Scientist: The target is a bacterial DUF6883 domain-containing protein: MPLPNAENAYVPLSKITRYLLSETHSVGRAKARFFRALGFNERHPELLQEALLEVAREGLVRGILETPYGSKYVVDGQLRTPKGELVWIRTIWIVEAGQDQPRLVTAYPREEE

The starting design is a 79-residue minibinder: NEKEYLERILKELIKHAKRLNKMIQSGKFSKETLEDLLEIAKRYFEILKKGEGILSSKKFRRIIEYLEFDLEAIEFLLQ

The two are predicted to dock like this:
Amino acid sequence: MPLPNAENAYVPLSKITRYLLSETHSVGRAKARFFRALGFNERHPELLQEALLEVAREGLVRGILETPYGSKYVVDGQLRTPKGELVWIRTIWIVEAGQDQPRLVTAYPREEE
Amino acid sequence: NEKEYLERILKELIKHAKRLNKMIQSGKFSKETLEDLLEIAKRYFEILKKGEGILSSKKFRRIIEYLEFDLEAIEFLLQ
């Protein structure tokens, strides 16, 4: 099934610049290296932002966790890279209680589904 | 031997990761059960990180890296 209200999904630019493209001393560094190897970088964060919004619109919900504070969605789909390639990615979105806009929590490569 | 032990730990971690993903996809899980499984998986992961030099092949390192991504995602789901 598609992500509900995907057309209004939101990817904070700080999520891109401070997390997905930012190096850390652990798993986050590998994630940033993955996106940078695909051609994404902090000079044009809008490219990764739009590519992730496309996953929200065209991807498939693989799982939902309902909580009193909101709903969290696991969405798998293909990410369009600046090089024109399509790569499989898993994303997690949250719709906070009392709201209807999905907001990106994280994204990472996942090829086996 | 130490390599064989670490390979068994990796196999168990993969099994736990598959179980966690299956539970999430089913929509039938408790937060407590996910937290318990995640804690076990983290302990296995720490053992593998300490033995990283022994399992240094690109194949094993990539598997561990992708498993770490899945564990972080589950942590975000549980917040």

How does it sit?

Colleague: Mostly on its third helix. Binder Phe69 lies among target Ala30, Lys31, Tyr108 and Pro109, while binder Phe76 and Leu77 rest on the target's strands. Binder Glu65, Asp70 and Glu72 form salt bridges with target Arg33, Arg110 and Lys31, respectively. Every structure and outcome here is a computed prediction, plausible but never measured.

Scientist: The first round swaps Gln25Asp, Glu65Met, Glu68Phe and Asp70Ala in the binder. What's the predicted effect on binding?

Colleague: Positive, so this becomes the running best. In helix 1, Gln25 only grazed the target, whereas Asp25 pairs with target Arg90 and Arg110, despite the like charge of target Asp76 nearby. In helix 3, Met65 and Ala70 give up salt bridges, and Phe68 newly reaches target Val27. The new contacts may outweigh the losses, but no swap can be credited alone.

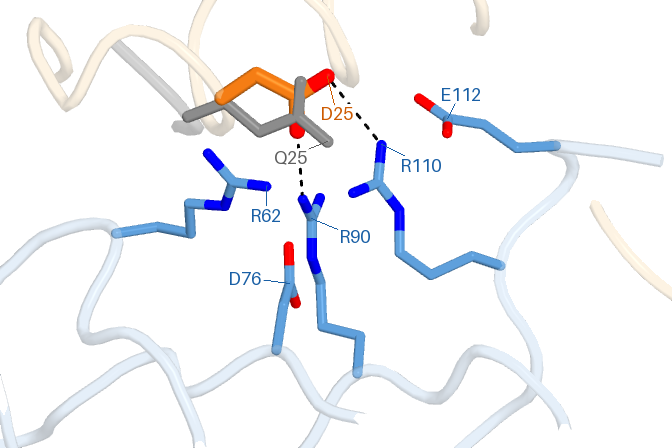
Gln25Asp near target Asp76, Arg90 and Arg110, with the old binder laid onto the new pose, the old side chain gray, the new one orange and target residues blue. Only one of the repeated predictions is pictured each time, with dashes for its possible hydrogen bonds; the text counts only contacts that most of the models share.

Scientist: Does Phe69Met disrupt association with the target?

Colleague: No, association is predicted to be promoted, and we keep it. Like the ring before it, Met69 touches target Ala30, Lys31 and Pro109, but it trades Tyr108 for Phe34. A flexible, nonpolar chain probably fits this hollow better than a rigid ring.

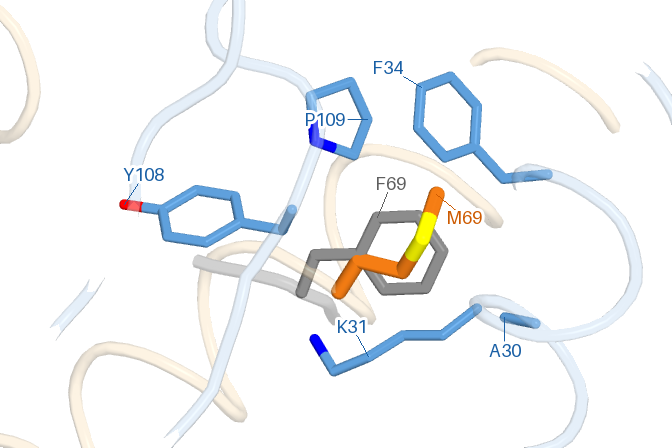
Phe69Met among target Ala30, Lys31, Phe34, Tyr108 and Pro109.

Scientist: What happens if we go with Phe68Met, Glu72Lys, Phe76Trp and Leu77Met?

Colleague: Predicted binding gets much weaker, so we drop them. Binder Trp76 and Met77 keep roughly the old contacts, and Met68 only brushes target Val27. Position 72 loses its hydrogen bond to target Tyr19 and its salt bridge with target Lys31. Putting lysine opposite lysine is the likeliest culprit, though it isn't isolated.

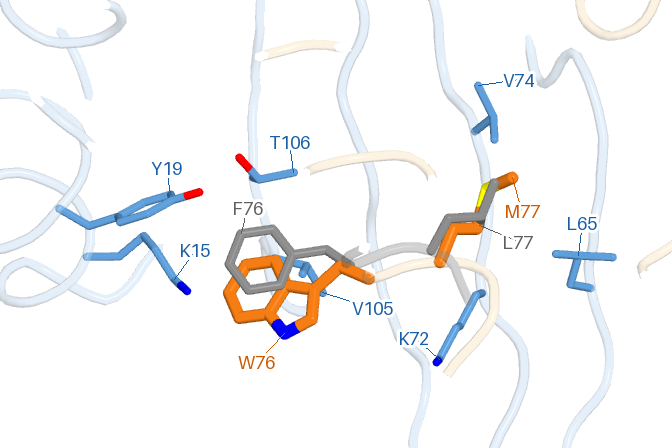
Phe76Trp and Leu77Met near target Tyr19, Leu65, Lys72, Val74, Val105 and Thr106.

Scientist: Choose one label for Ser30Arg with Leu78Phe: beneficial, detrimental or neutral.

Colleague: Detrimental, and strongly so in the prediction. Binder Ser30, in a loop, and Leu78, at the end of helix 3, both skimmed target Leu65. Larger residues might crowd that edge, but the variant has no reliable placement on the target, so that's a guess.

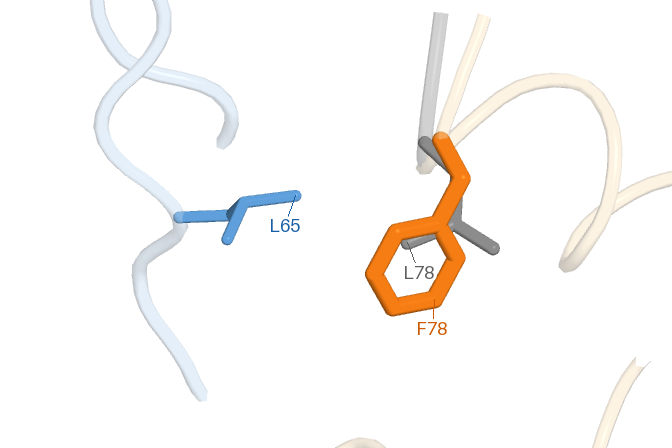
Leu78Phe beside target Leu65.

Scientist: Would Asn21His, Phe76Lys and Leu77Phe hurt how the binder sticks?

Colleague: No, they're predicted to help, and they join the running best. Asn21 was hardly engaged, while His21 hydrogen-bonds to target Tyr108 and leans on Arg110. Binder Phe77 covers the same target patch as leucine did, Leu65, Lys72, Val74 and Ile92, perhaps more fully. Binder Lys76 still lies against target Tyr19, Val105 and Thr106, suggesting that its hydrocarbon stem can stand in for a ring.

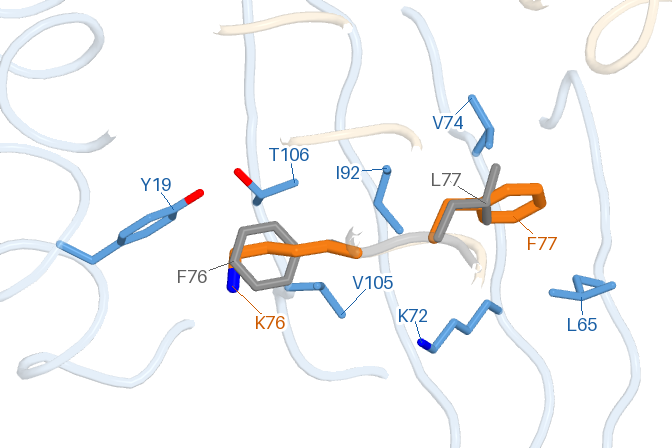
Leu77Phe and Phe76Lys against target Tyr19, Leu65, Lys72, Val74, Ile92, Val105 and Thr106.

Scientist: How does Ala73Pro affect predicted binding?

Colleague: Negatively, by a wide margin. Binder Ala73 sits within helix 3, against target Tyr108, and with proline no convincing complex emerges. Proline lacks the backbone NH that a helix needs, so it probably distorts the main binding surface.

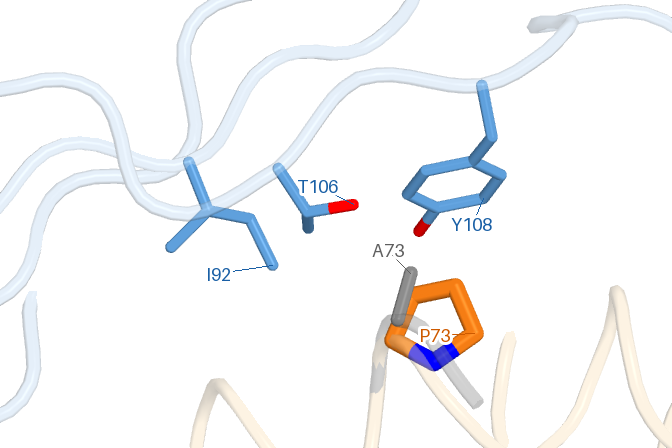
Ala73Pro near target Ile92, Thr106 and Tyr108.

Scientist: Do Ser57Asp and Glu75Gln disrupt association?

Colleague: No, the prediction is that they promote it, and both carry forward. Neither the loop position 57 nor position 75 in helix 3 holds a lasting target contact, before or after. Elsewhere, binder Arg62 gains a salt bridge with target Glu113, but the contacts don't really explain the gain.

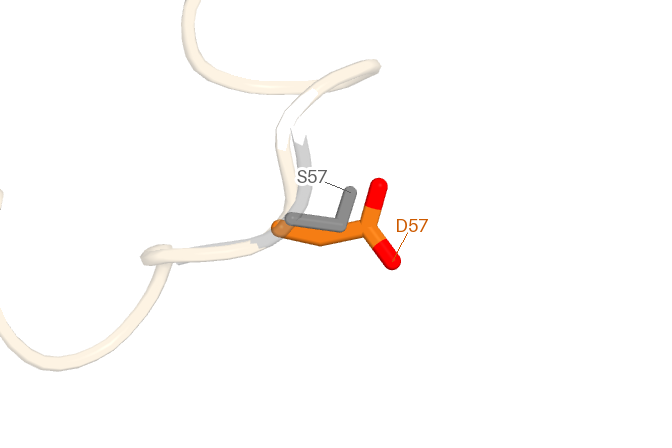
Ser57Asp, with no target residue close enough to draw.

Scientist: And what happens with Ile24Phe?

Colleague: Binding is expected to get far weaker. Binder Ile24, in helix 1, rests on target Val74, and the phenylalanine variant finds no dependable pose. The ring may be too bulky for the space against that strand.

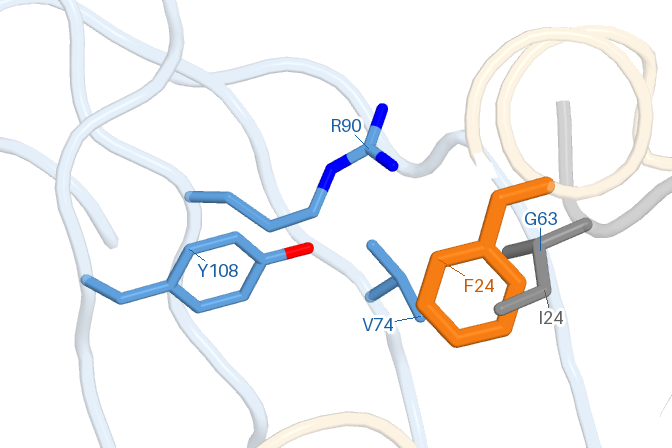
Ile24Phe near target Gly63, Val74, Arg90 and Tyr108.

Scientist: Which label fits Leu37Ile with Tyr66Trp: beneficial, detrimental or neutral?

Colleague: Beneficial, as predicted, giving a new running best. Position 37, in helix 2, stays clear of the target. Binder Tyr66 touched target Pro109, while Trp66 also spreads over Glu111 and Glu112 and hydrogen-bonds to Pro109's backbone. Indole offers both a broad face and an NH donor, which plausibly suits this loop. Binder Met69 also regains target Tyr108.

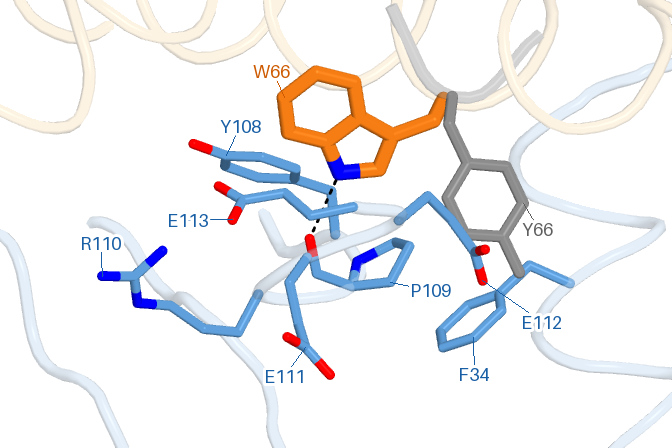
Tyr66Trp beside target Pro109, Arg110, Glu111 and Glu112.

Scientist: Would Lys49Glu hurt sticking?

Colleague: Yes, it's predicted to hurt badly. Neither side chain at this helix 2 position contacts the target consistently, so the interface offers no explanation. Reversing the charge might unsettle the binder's own fold.

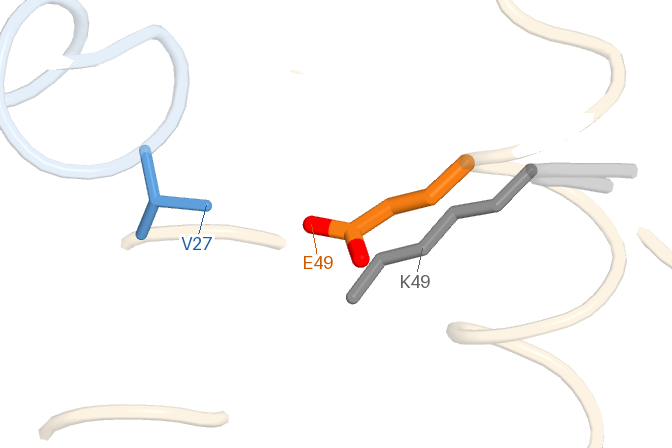
Lys49Glu, with target Val27.

Scientist: A verdict on the predicted effect of Ile63Glu and Phe77Tyr?

Colleague: Negative. Binder Ile63 lay against target Glu112, and Glu63 loses that contact, possibly through repulsion. Binder Tyr77 keeps the phenylalanine's packing and adds a hydrogen bond to the backbone of target Ile64. The pair still falls behind, so an extra hydrogen bond is no guarantee.

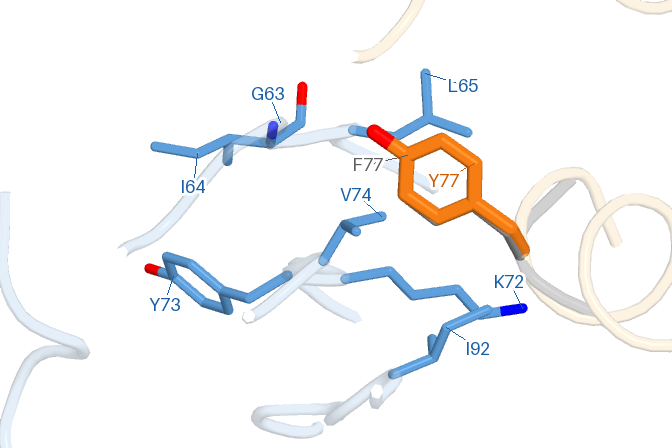
Phe77Tyr near target Ile64, Leu65, Lys72, Val74 and Ile92.

Scientist: Do Asn1Ser, Trp66Tyr, Met69Phe and Glu72Asp disrupt association?

Colleague: Yes, the predicted disruption is large. Position 1 is off the interface. Binder Tyr66 loses the hydrogen bond to target Pro109 and the reach to Glu111 and Glu112, and binder Phe69 trades target Ala30 for Ala107. Binder Asp72 still bonds to target Tyr19 but seems too short for the salt bridge with Lys31. Several of these could contribute.

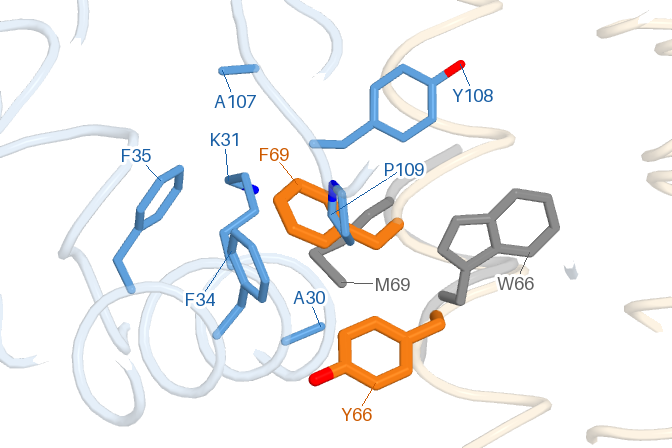
Met69Phe and Trp66Tyr near target Ala30, Lys31, Phe34, Ala107, Tyr108 and Pro109.

Scientist: What if we go with Lys18Ser, Met65Ile and Phe77Tyr?

Colleague: Predicted binding weakens sharply, leaving no trustworthy pose to inspect. Binder Lys18 had no regular target partner, Met65 lay along target Ala30 and Arg33, and Phe77 covered the strand patch. Branched isoleucine may fit poorly where methionine stretched out. Tyr77 has now appeared in two losing variants, though never alone.

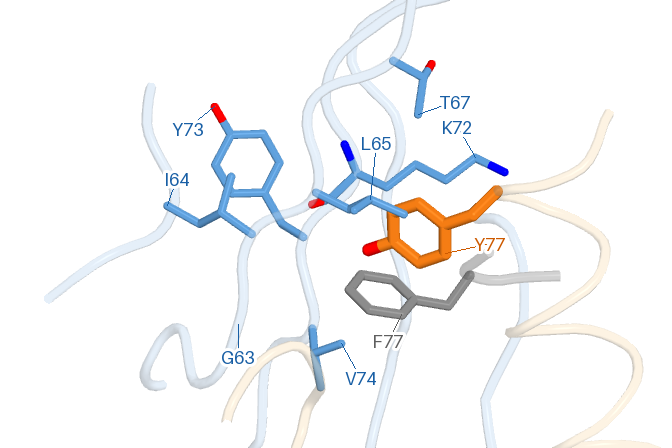
Phe77Tyr near target Ile64, Leu65, Lys72 and Val74, with the variant laid onto the earlier design's pose.

Scientist: Pick a label for Lys11Glu with Trp66Tyr: beneficial, detrimental or neutral.

Colleague: Detrimental, the prediction says. Position 11, in helix 1, doesn't engage the target either way. Binder Tyr66 keeps only its packing on target Pro109, and binder Met69 loses target Tyr108. That mirrors the earlier gain and supports tryptophan, although the charge reversal may also matter.

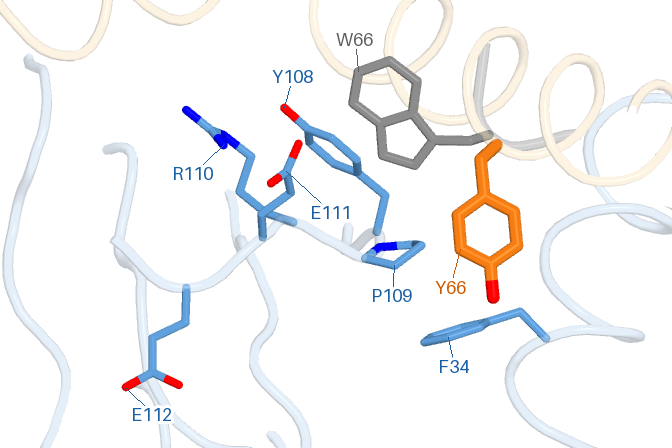
Trp66Tyr beside target Pro109, Arg110, Glu111 and Glu112.

Scientist: Would Lys49Glu together with Lys50Ala hurt?

Colleague: Yes, they're expected to hurt a great deal. Both positions stay out of steady contact, and binder Asp25 even gains a salt bridge with target Arg62, so contacts don't account for the loss. Lys49Glu did similar damage alone, making it the natural suspect.

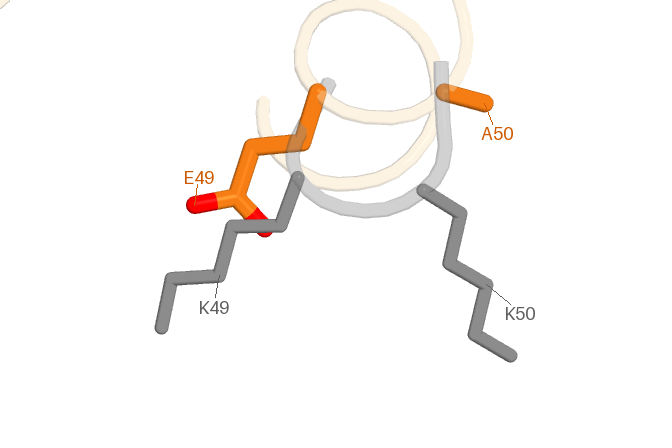
Lys49Glu and Lys50Ala, with no target residue near enough to show.

Scientist: What's the predicted effect of Lys18Arg?

Colleague: Neutral, so the running best stands. Binder Arg18 forms a salt bridge with target Glu111 that lysine didn't, while binder Trp66 loses target Glu112. The two may cancel, or an exposed salt bridge may simply be worth little.

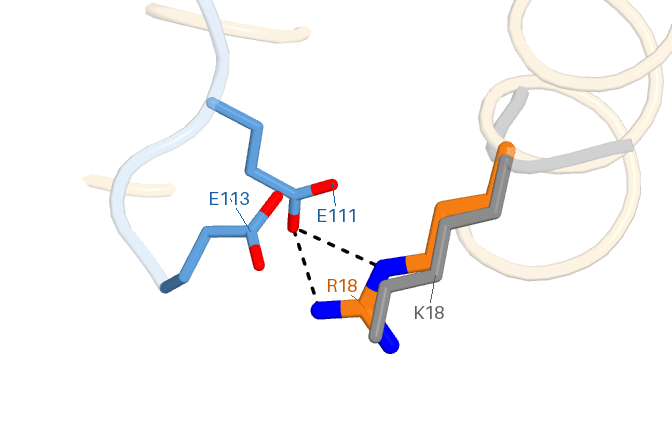
Lys18Arg near target Glu111 and Glu113.

Scientist: Do Arg61Asp, Trp66Phe, Phe68Asn and Ala70Thr disrupt association?

Colleague: Yes, association is predicted to suffer. Binder Asp61 removes a positive charge near target Arg33 but gains no partner. Binder Asn68 is peripheral, as Phe68 had become, and Thr70 touches target Tyr108 as alanine did. The clearest loss is at Phe66, which cannot donate the hydrogen bond to target Pro109 and no longer reaches Glu111 or Glu112.

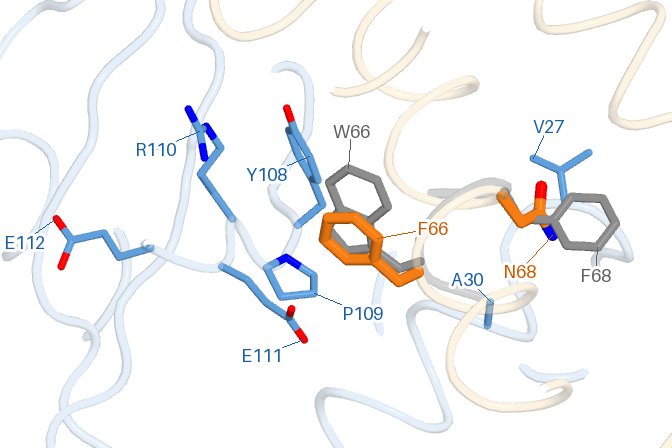
Trp66Phe and Phe68Asn near target Val27, Ala30, Pro109, Glu111 and Glu112.

Scientist: Which design comes out best overall?

Colleague: The one completed by Leu37Ile and Tyr66Trp: NEKEYLERILKELIKHAKRLHKMIDSGKFSKETLEDILEIAKRYFEILKKGEGILSDKKFRRIIMWLFMALEAIQKFLQ

It also carries Asn21His, Gln25Asp, Ser57Asp, Glu65Met, Glu68Phe, Phe69Met, Asp70Ala, Glu75Gln, Phe76Lys and Leu77Phe. It is predicted to bind far better than the starting design, with a confidently modelled interface.

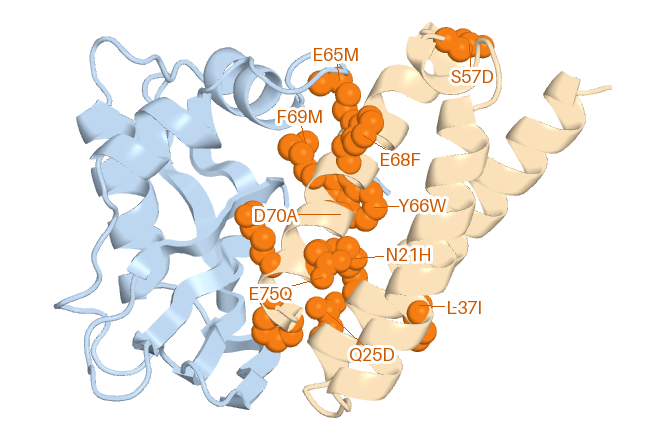
The final complex, with the target pale blue, the binder pale orange and side chains that differ from the start as orange spheres.

Scientist: So what does this target want from a binder?

Colleague: The predictions favor an unbroken third helix with well-fitted nonpolar side chains. That means flexible methionine at 69 for the target hollow around Phe34, tryptophan at 66 for the target's Pro109 loop, and phenylalanine at 77 over target Val74 and Ile92. Binder Met65 and the small Ala70 and Ala73 complete that face. Glutamate at 72 reaches both target Tyr19 and Lys31, while position 76 appears tolerant, bonding to target Lys72 through its backbone. From helix 1, binder His21 meets target Tyr108, Ile24 meets target Val74, and Asp25 pairs with target Arg90 and Arg110.

The clearest things to avoid are proline at 73, phenylalanine at 24 and glutamate at 49, since each is predicted to weaken binding greatly on its own. With less certainty, because those swaps came in groups, the predictions also disfavor smaller rings at 66, lysine or aspartate at 72, glutamate at 63, tyrosine at 77, and extra bulk beside target Leu65 from binder positions 30 and 78.